# Varying an antibody Fv against a bacterial DUF296 domain-containing protein

Target sequence: MKFQFTPEKIREIEKVLETKFTKKGNVYRAVMDNESENRRLSLEIYPDIKIGEKTGNLISIFTTGAHIQLHFCAGFVASDFLGEVTFFGQHAGRLSGIVVEKQAACSVFTNVDTGLLSGDFEKLAPEVMLSGIALSLTEPLLDKNDSQ

Starting Fv: VH: EVQLQQSGPELVQPGASVKISCKTSGYTFTDYNIHWVKQSHGKSLEWIGGINTEDGFTSYKQSFKDKATLTVDKSSSTAYMELNSLTSEDSAVYYCATEDGEYWGQGTLVTVSA VL: DILLTQSPAILSVSPGERVSFSCRASQSVEVDLHWFQQRINGSPRLLIEYVDTLISGIPSRFSGSGSGTDFTLTINSVESEDIADYYCQQDRSYPYTFGSGTKLEIK

A model of the two together, with the target as the first chain:
Amino acid sequence: MKFQFTPEKIREIEKVLETKFTKKGNVYRAVMDNESENRRLSLEIYPDIKIGEKTGNLISIFTTGAHIQLHFCAGFVASDFLGEVTFFGQHAGRLSGIVVEKQAACSVFTNVDTGLLSGDFEKLAPEVMLSGIALSLTEPLLDKNDSQ
Amino acid sequence: EVQLQQSGPELVQPGASVKISCKTSGYTFTDYNIHWVKQSHGKSLEWIGGINTEDGFTSYKQSFKDKATLTVDKSSSTAYMELNSLTSEDSAVYYCATEDGEYWGQGTLVTVSA
Amino acid sequence: DILLTQSPAILSVSPGERVSFSCRASQSVEVDLHWFQQRINGSPRLLIEYVDTLISGIPSRFSGSGSGTDFTLTINSVESEDIADYYCQQDRSYPYTFGSGTKLEIK
Repeated sequence: MKFQFTPEKIREIEKVLETKFTKKGNVYRAVMDNESENRRLSLEIYPDIKIGEKTGNLISIFTTGAHIQLHFCAGFVASDFLGEVTFFGQHAGRLSGIVVEKQAACSVFTNVDTGLLSGDFEKLAPEVMLSGIALSLTEPLLDKNDSQ
Repeated sequence: EVQLQQSGPELVQPGASVKISCKTSGYTFTDYNIHWVKQSHGKSLEWIGGINTEDGFTSYKQSFKDKATLTVDKSSSTAYMELNSLTSEDSAVYYCATEDGEYWGQGTLVTVSA
Repeated sequence: DILLTQSPAILSVSPGERVSFSCRASQSVEVDLHWFQQRINGSPRLLIEYVDTLISGIPSRFSGSGSGTDFTLTINSVESEDIADYYCQQDRSYPYTFGSGTKLEIK
């Protein structure tokens, strides 16, 4: 069954990120702000649009210094505990995605081989598999934040 | 061209109900959520509530929760607000608008006679 | 509910003057603060979203600033067509709320 961004799924994302989406055309847009870190992040979700000759979900993120896109988003994992939502796409057993945090920060991961994770991830629900990947990826980000 | 066309003025008795329509055109109806605003004396704007046009999920200001009922009809691209148990305090202009605030109806005057 | 207090209630200025509209929120709305214009007998018109982002088609003499609880709408050089009521509005928290409004008059 093809993944779709339903209103219920959008409200789930709103709750975890503590933000609100405004629907403007066929686009969900949220603007997130972190006053103490002087960061602003625009998150746009384009459900089921044309991307080249195919249709798919597009995640577009605009920050002060970057414009980041995930083409053909196949789902998301929301962590209320971490205040994070991970949008992901999958090709040939490899995952790429964007982690968005309620503190108006984001990070990307690409080309993660699902076979490098512990357990039998090919038999798990995508939500369980991606939660394991998200925890694995956040560790390097935490180690690197000391430099800037 | 995007348009939100509201139903015409209502003159009603206390205790009655009215149902205001907001017919949209120029865009795909489910591309915008619809919210409703009350304006008394031409100066004050008060948010009543909103409705998700895809699944009908509603949010209301607490003071309007028992006063207003929001619905949509996707087949006619029309949003509705029903106001019940009207009193003179409900006399106002009522607007429908897209949630982002960019498109507004022309307003519907409701007058509740004493 | 988040109360938005606008001051002053009435601004009376000459054409070409710079004017500023104040909006103060009872608690932080971060950047979820928007400005509307309403001419007599007209519907509200969105001018600025998210504090400082001008809506397409709005003249560049309009600008916005602020964050948290204190916000300002500015018209650099007032024109006669700017005669209207001006409202701030927040959508950070339900229920959405509007400010009390400021009336702009040209003397």

All structures and effects described here are predicted, and none is measured. The prefixes H: and L: mark the antibody's heavy and light chains, each numbered sequentially, while target residues have no prefix.

The site spans a helix bearing Pro7 and Arg11, strands bearing Lys23, Lys24, Arg29, Val31, Asp33 and Arg40, and adjoining loops. The heavy chain meets the helix and the stretch from Lys23 to Gly25, while the light chain covers Lys20 and the region around Val31. Each round alters the best design so far, called the parent.

## Round 1: L:Glu30Arg

This change in CDR-L1 is predicted to boost binding. The glutamate only grazes Asp33 and Glu35, whereas arginine lies against Asp33, forms a salt bridge with it and hydrogen-bonds to its backbone. Replacing a like charge with an opposite one probably explains the gain. The variant becomes the parent.

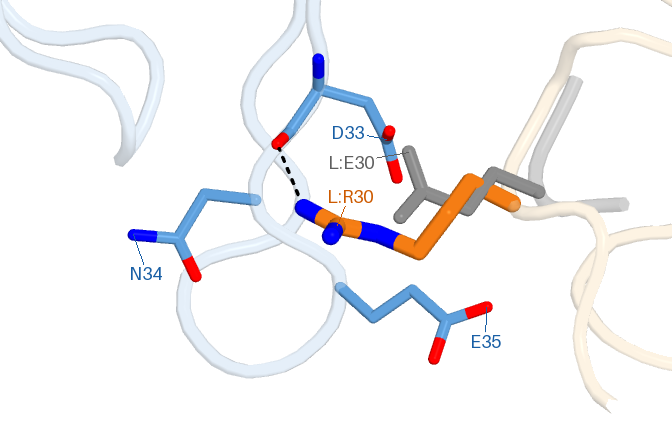
L:Glu30Arg beside Asp33, Asn34 and Glu35, with the old side chain gray, the new one orange and the target blue. Here and below, any dashes link polar atoms that lie close in one sampled model; a bond that most other predictions lack is treated as absent in the text.

## Round 2: H:Tyr32Gln, H:Asn52Leu, L:Tyr50Leu and L:Val51Trp

The modelled interface deteriorates sharply, and the variant is discarded. In the parent, H:Tyr32 rests on Lys24 and Gly25, H:Asn52 meets Pro7, L:Tyr50 touches Val31 and hydrogen-bonds through its backbone to Arg40, and L:Val51 skims Arg40. The variant cannot be placed reliably on the target. Losing two aromatic rings may matter, but no single change can be blamed.

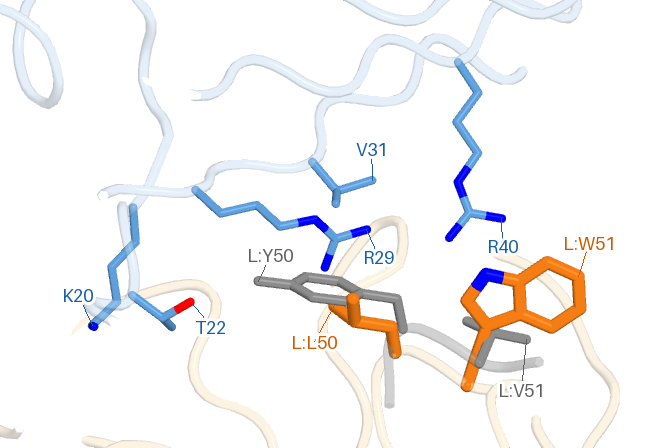
L:Tyr50Leu and L:Val51Trp with Lys20, Thr22, Arg29, Val31 and Arg40.

## Round 3: H:Tyr32Pro

This CDR-H1 variant is expected to be a much weaker binder and is dropped. Proline touches Lys23 in place of Lys24 and Gly25. The backbone hydrogen bonds from H:Thr30 to Lys23 and from H:Asp31 to Gly25 disappear, and H:Phe29 pairs with Gly25 instead. Proline, which restricts the backbone and lacks an amide hydrogen, seems to shift the loop's register.

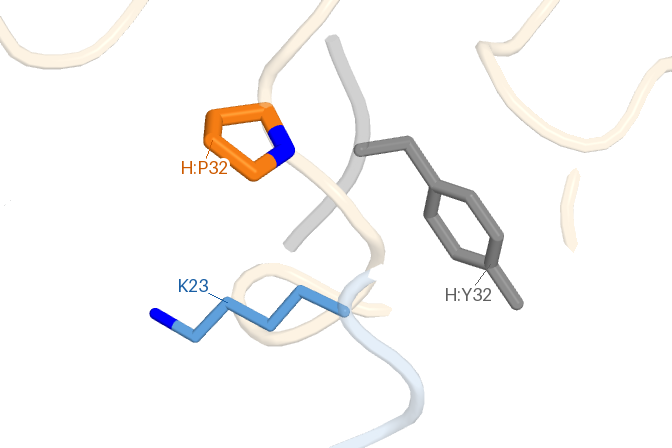
H:Tyr32Pro near Lys23, with the old binder laid onto the new pose.

## Round 4: H:Asp31His

Predicted binding is essentially unchanged, so the parent stays. Histidine keeps the backbone pairing with Gly25 and adds contact with Asn26, while L:Tyr50 loses its hydrogen bond to Arg40. Either side chain can evidently support the main-chain interaction.

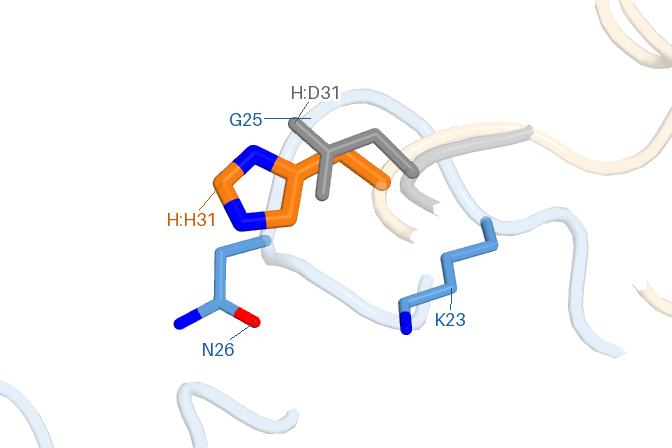
H:Asp31His with Lys23, Gly25 and Asn26.

## Round 5: H:Tyr32Phe, H:Phe57Tyr and L:Asp91Glu

The modelled interface is about as good as before, and none of the changes is kept. H:Phe32 still covers Lys24, though not Gly25, and H:Tyr57 preserves the contact with Arg11. In CDR-L3, L:Glu91 loses the aspartate's salt bridge to Lys20. Unless the effects cancel, neither that bridge nor the hydroxyl of H:Tyr32 is essential.

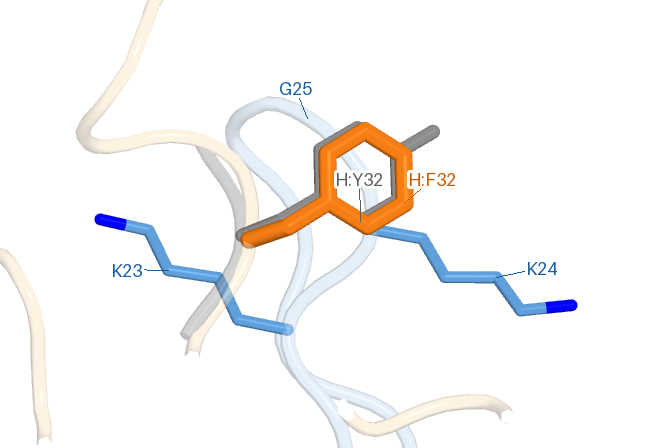
H:Tyr32Phe with Lys23, Lys24 and Gly25.

## Round 6: H:Tyr32Lys, L:Arg30Ser, L:Asp32Glu and L:Asp91Asn

Together these changes are predicted to diminish binding greatly, and they are rejected. H:Lys32 gives up the ring's contacts and puts a positive charge near Lys23. L:Ser30 hydrogen-bonds to Asp33 without a salt bridge, L:Asn91 loses the bridge to Lys20, and L:Glu32 only brushes Thr19 and Val31. Elsewhere, hydrogen bonds to Gly25 and Arg40 vanish, as does the bridge from L:Asp52 to Arg40. Poorer charge matching is a plausible cause, though the changes cannot be separated.

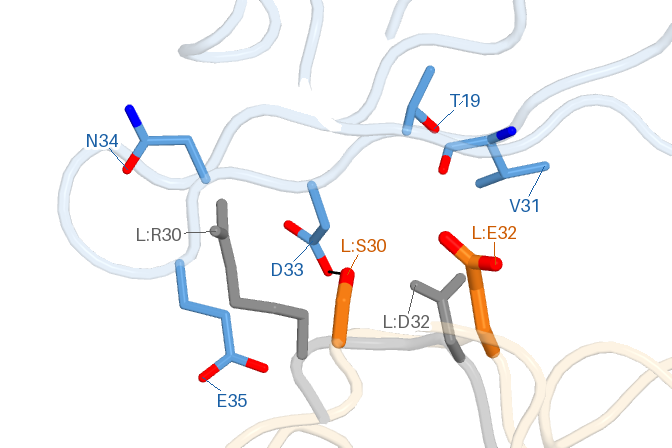
L:Arg30Ser and L:Asp32Glu with Thr19, Val31, Asp33, Asn34 and Glu35.

## Round 7: L:Arg30His

This variant is expected to bind about as well as the parent, which keeps its arginine. Histidine lacks the salt bridge but hydrogen-bonds to Asp33 and nestles against it and Glu35, while L:Arg92 loses its bond to the Glu18 backbone. The gain in round 1 may therefore reflect removing an acid and making close polar contact, rather than positive charge as such.

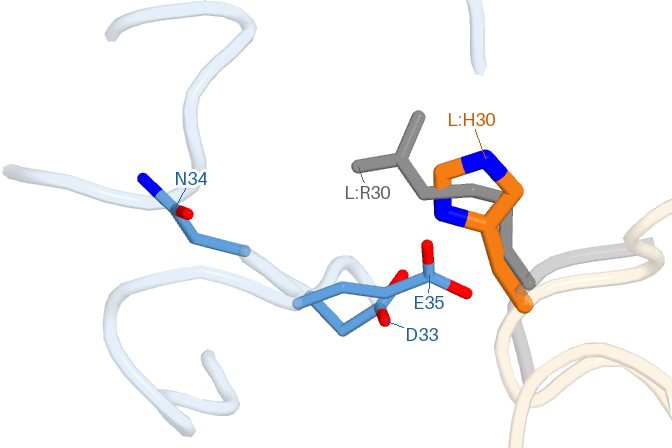
L:Arg30His beside Asp33, Asn34 and Glu35.

## Round 8: H:Thr53Pro

The modelled interface deteriorates, so threonine remains. Neither residue at this CDR-H2 position makes steady contact with the target. New contacts with Gly25, Asn26 and Arg29 appear elsewhere, which does not explain the decline. Proline may strain the loop.

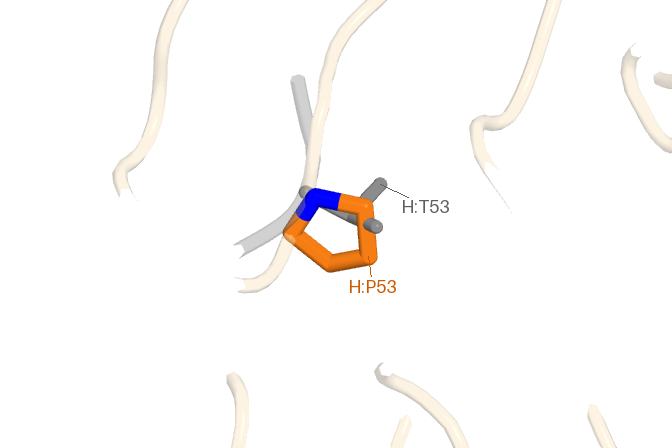
H:Thr53Pro, with no target residue close enough to draw.

## Round 9: L:Asp32Asn

The variant is expected to be a stronger binder and becomes the parent. Both side chains make only glancing contact with Val31, so the contacts offer no explanation. A neutral amide of the same shape may be easier than a charge to shield from water beside this hydrophobic residue.

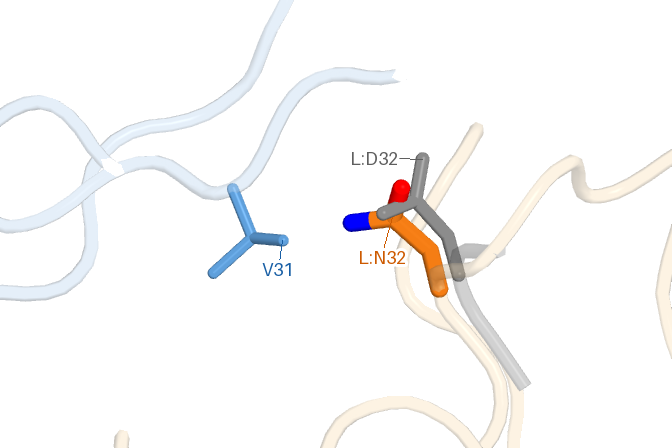
L:Asp32Asn near Val31.

## Round 10: L:Asn32Val

Valine is predicted to diminish binding, and asparagine is retained. Contact with Val31 stays marginal, L:Tyr50 gains contact with Arg29, and L:Arg92 loses its bond to Glu18. Neutrality alone is apparently insufficient, and the position may need asparagine's polarity or shape.

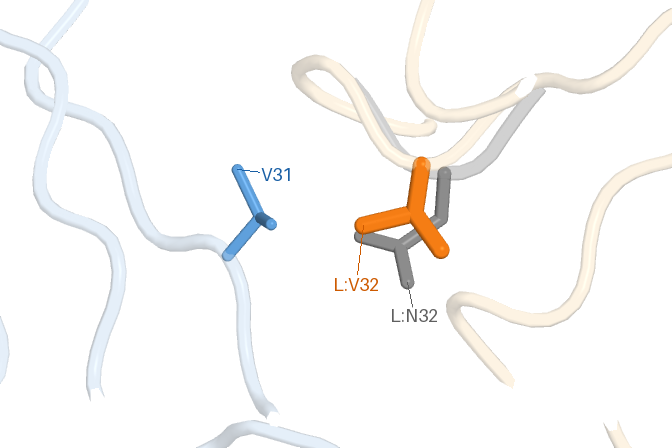
L:Asn32Val near Val31.

## Round 11: H:Phe57Tyr

Made alone, this change leaves predicted binding much the same and is not adopted. Both rings lie against Arg11, so the hydroxyl seems to add little.

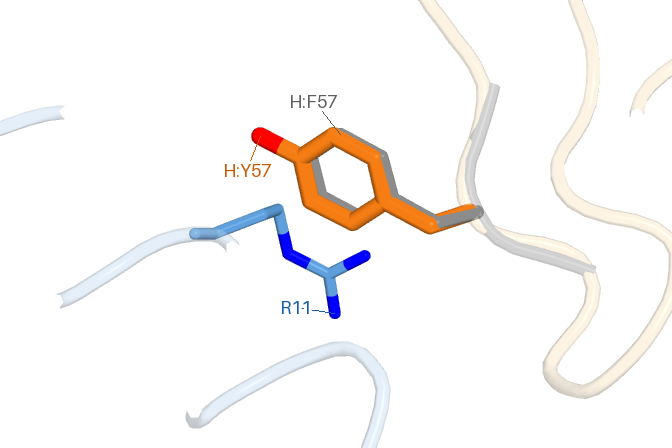
H:Phe57Tyr beside Arg11.

## Round 12: H:Phe57Pro

The modelled interface holds steady, and the parent is kept. Proline scarcely reaches Arg11, and H:Asn52 loses Pro7, but H:Glu99 gains a salt bridge and L:Tyr96 a hydrogen bond to Lys20. Either the ring contributes little or these new contacts compensate.

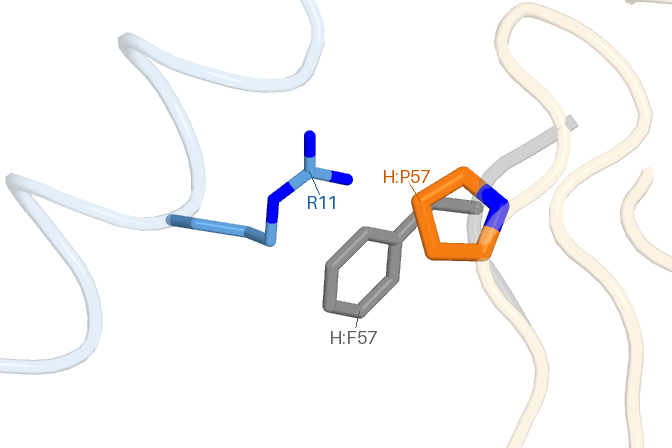
H:Phe57Pro beside Arg11.

## Round 13: H:Gly56Asp, H:Phe57Tyr and H:Glu102Asp

This combination is predicted to boost binding, and all three changes carry forward. H:Asp56, like the glycine, has no steady target contact. H:Tyr57 keeps the contact with Arg11, and the shorter H:Asp102 in CDR-H3 keeps the salt bridge to Lys24. Tyrosine alone made no difference, which points toward the aspartates, but the contacts do not reveal the cause.

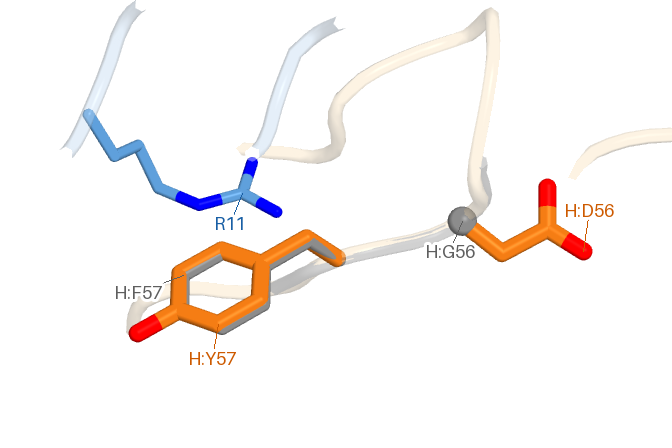
H:Phe57Tyr and H:Gly56Asp with Arg11.

## Round 14: H:Glu54Ile, H:Glu99Gly, H:Asp100Ser and L:Thr53Glu

The modelled interface improves, making this variant the parent. H:Ile54 still meets Pro7 but gives up the salt bridge to Lys23 and the hydrogen bond to Tyr28, and H:Asp31 now pairs with Lys23. H:Gly99 loses the glutamate's contacts with Thr22 and the Lys23 backbone. H:Ser100 touches Lys24 without a salt bridge, while H:Asp102 keeps its own.

In CDR-L2, where threonine only grazed Arg40, L:Glu53 bridges both Arg29 and Arg40. Acids may now be better distributed over the target's basic residues, although no change is tested alone.

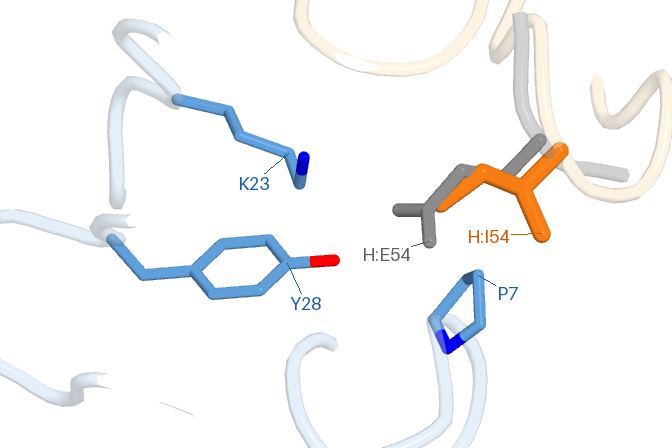
H:Glu54Ile with Pro7, Lys23 and Tyr28.

## Round 15: H:Asp102Leu, L:Val31Leu, L:Glu49Thr and L:Tyr50Gly

The variant is expected to be a far weaker binder and is set aside. The changes remove the acids through which H:Asp102 pairs with Lys24 and the framework residue L:Glu49 pairs with Lys24 and Arg29. They also strip the L:Tyr50 ring from Val31 and enlarge L:Val31, which sits against Val31 and Asp33. No dependable binding mode emerges, so the individual effects are unknown.

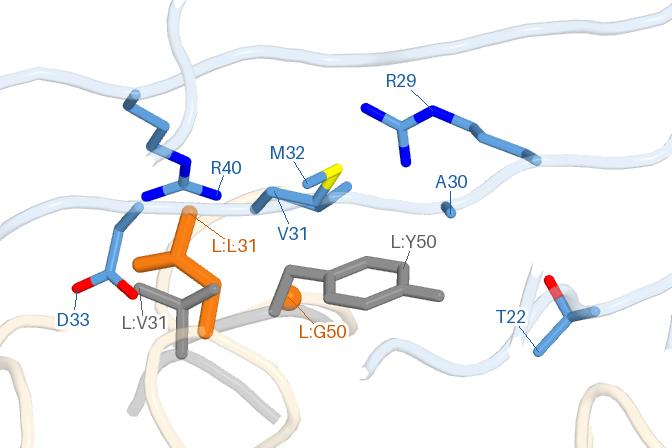
L:Tyr50Gly and L:Val31Leu, laid onto the parent's pose, with Thr22, Arg29, Ala30, Val31, Met32, Asp33 and Arg40.

## The final design

The best design is that of round 14, which also carries the changes from rounds 1, 9 and 13. Its interface is modelled with confidence, and it is expected to be a much stronger binder than the starting Fv.

Final Fv: VH: EVQLQQSGPELVQPGASVKISCKTSGYTFTDYNIHWVKQSHGKSLEWIGGINTIDDYTSYKQSFKDKATLTVDKSSSTAYMELNSLTSEDSAVYYCATGSGDYWGQGTLVTVSA VL: DILLTQSPAILSVSPGERVSFSCRASQSVRVNLHWFQQRINGSPRLLIEYVDELISGIPSRFSGSGSGTDFTLTINSVESEDIADYYCQQDRSYPYTFGSGTKLEIK

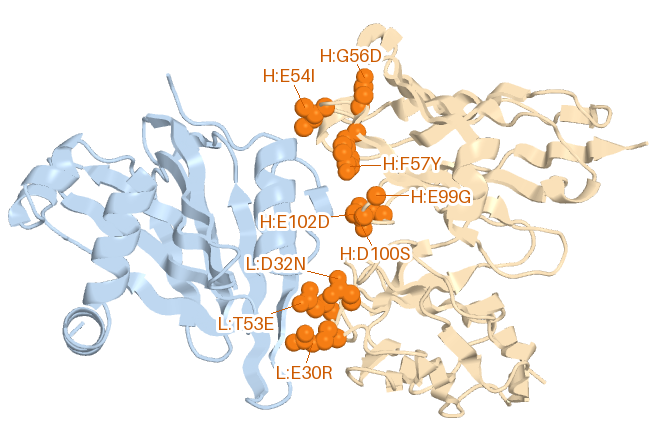
The final complex, with the target pale blue, the binder pale orange and side chains that differ from the start as orange spheres.

## What this target wants from a binder

The predictions favor acids facing the target's basic residues: H:Asp55 at Arg11, H:Asp31 at Lys23, H:Asp102 and L:Glu49 at Lys24, and L:Glu49, L:Asp52 and L:Glu53 across Arg29 and Arg40. Not every salt bridge is needed, since several can be lost without a net penalty. Opposite the acidic Asp33, arginine or histidine at L:30 is preferred to glutamate, and beside Val31, asparagine at L:32 is preferred to aspartate or valine.

The models also favor an aromatic ring at H:32 over Lys24, with the neighbouring backbone bonded to Lys23 and Gly25. L:Tyr50 against Val31 is worth keeping, though it is only ever replaced alongside other changes, while H:57 is tolerant. The changes to avoid, by these predictions, are proline at H:32 or H:53 and combinations that remove several interface rings or charge partners without supplying new ones.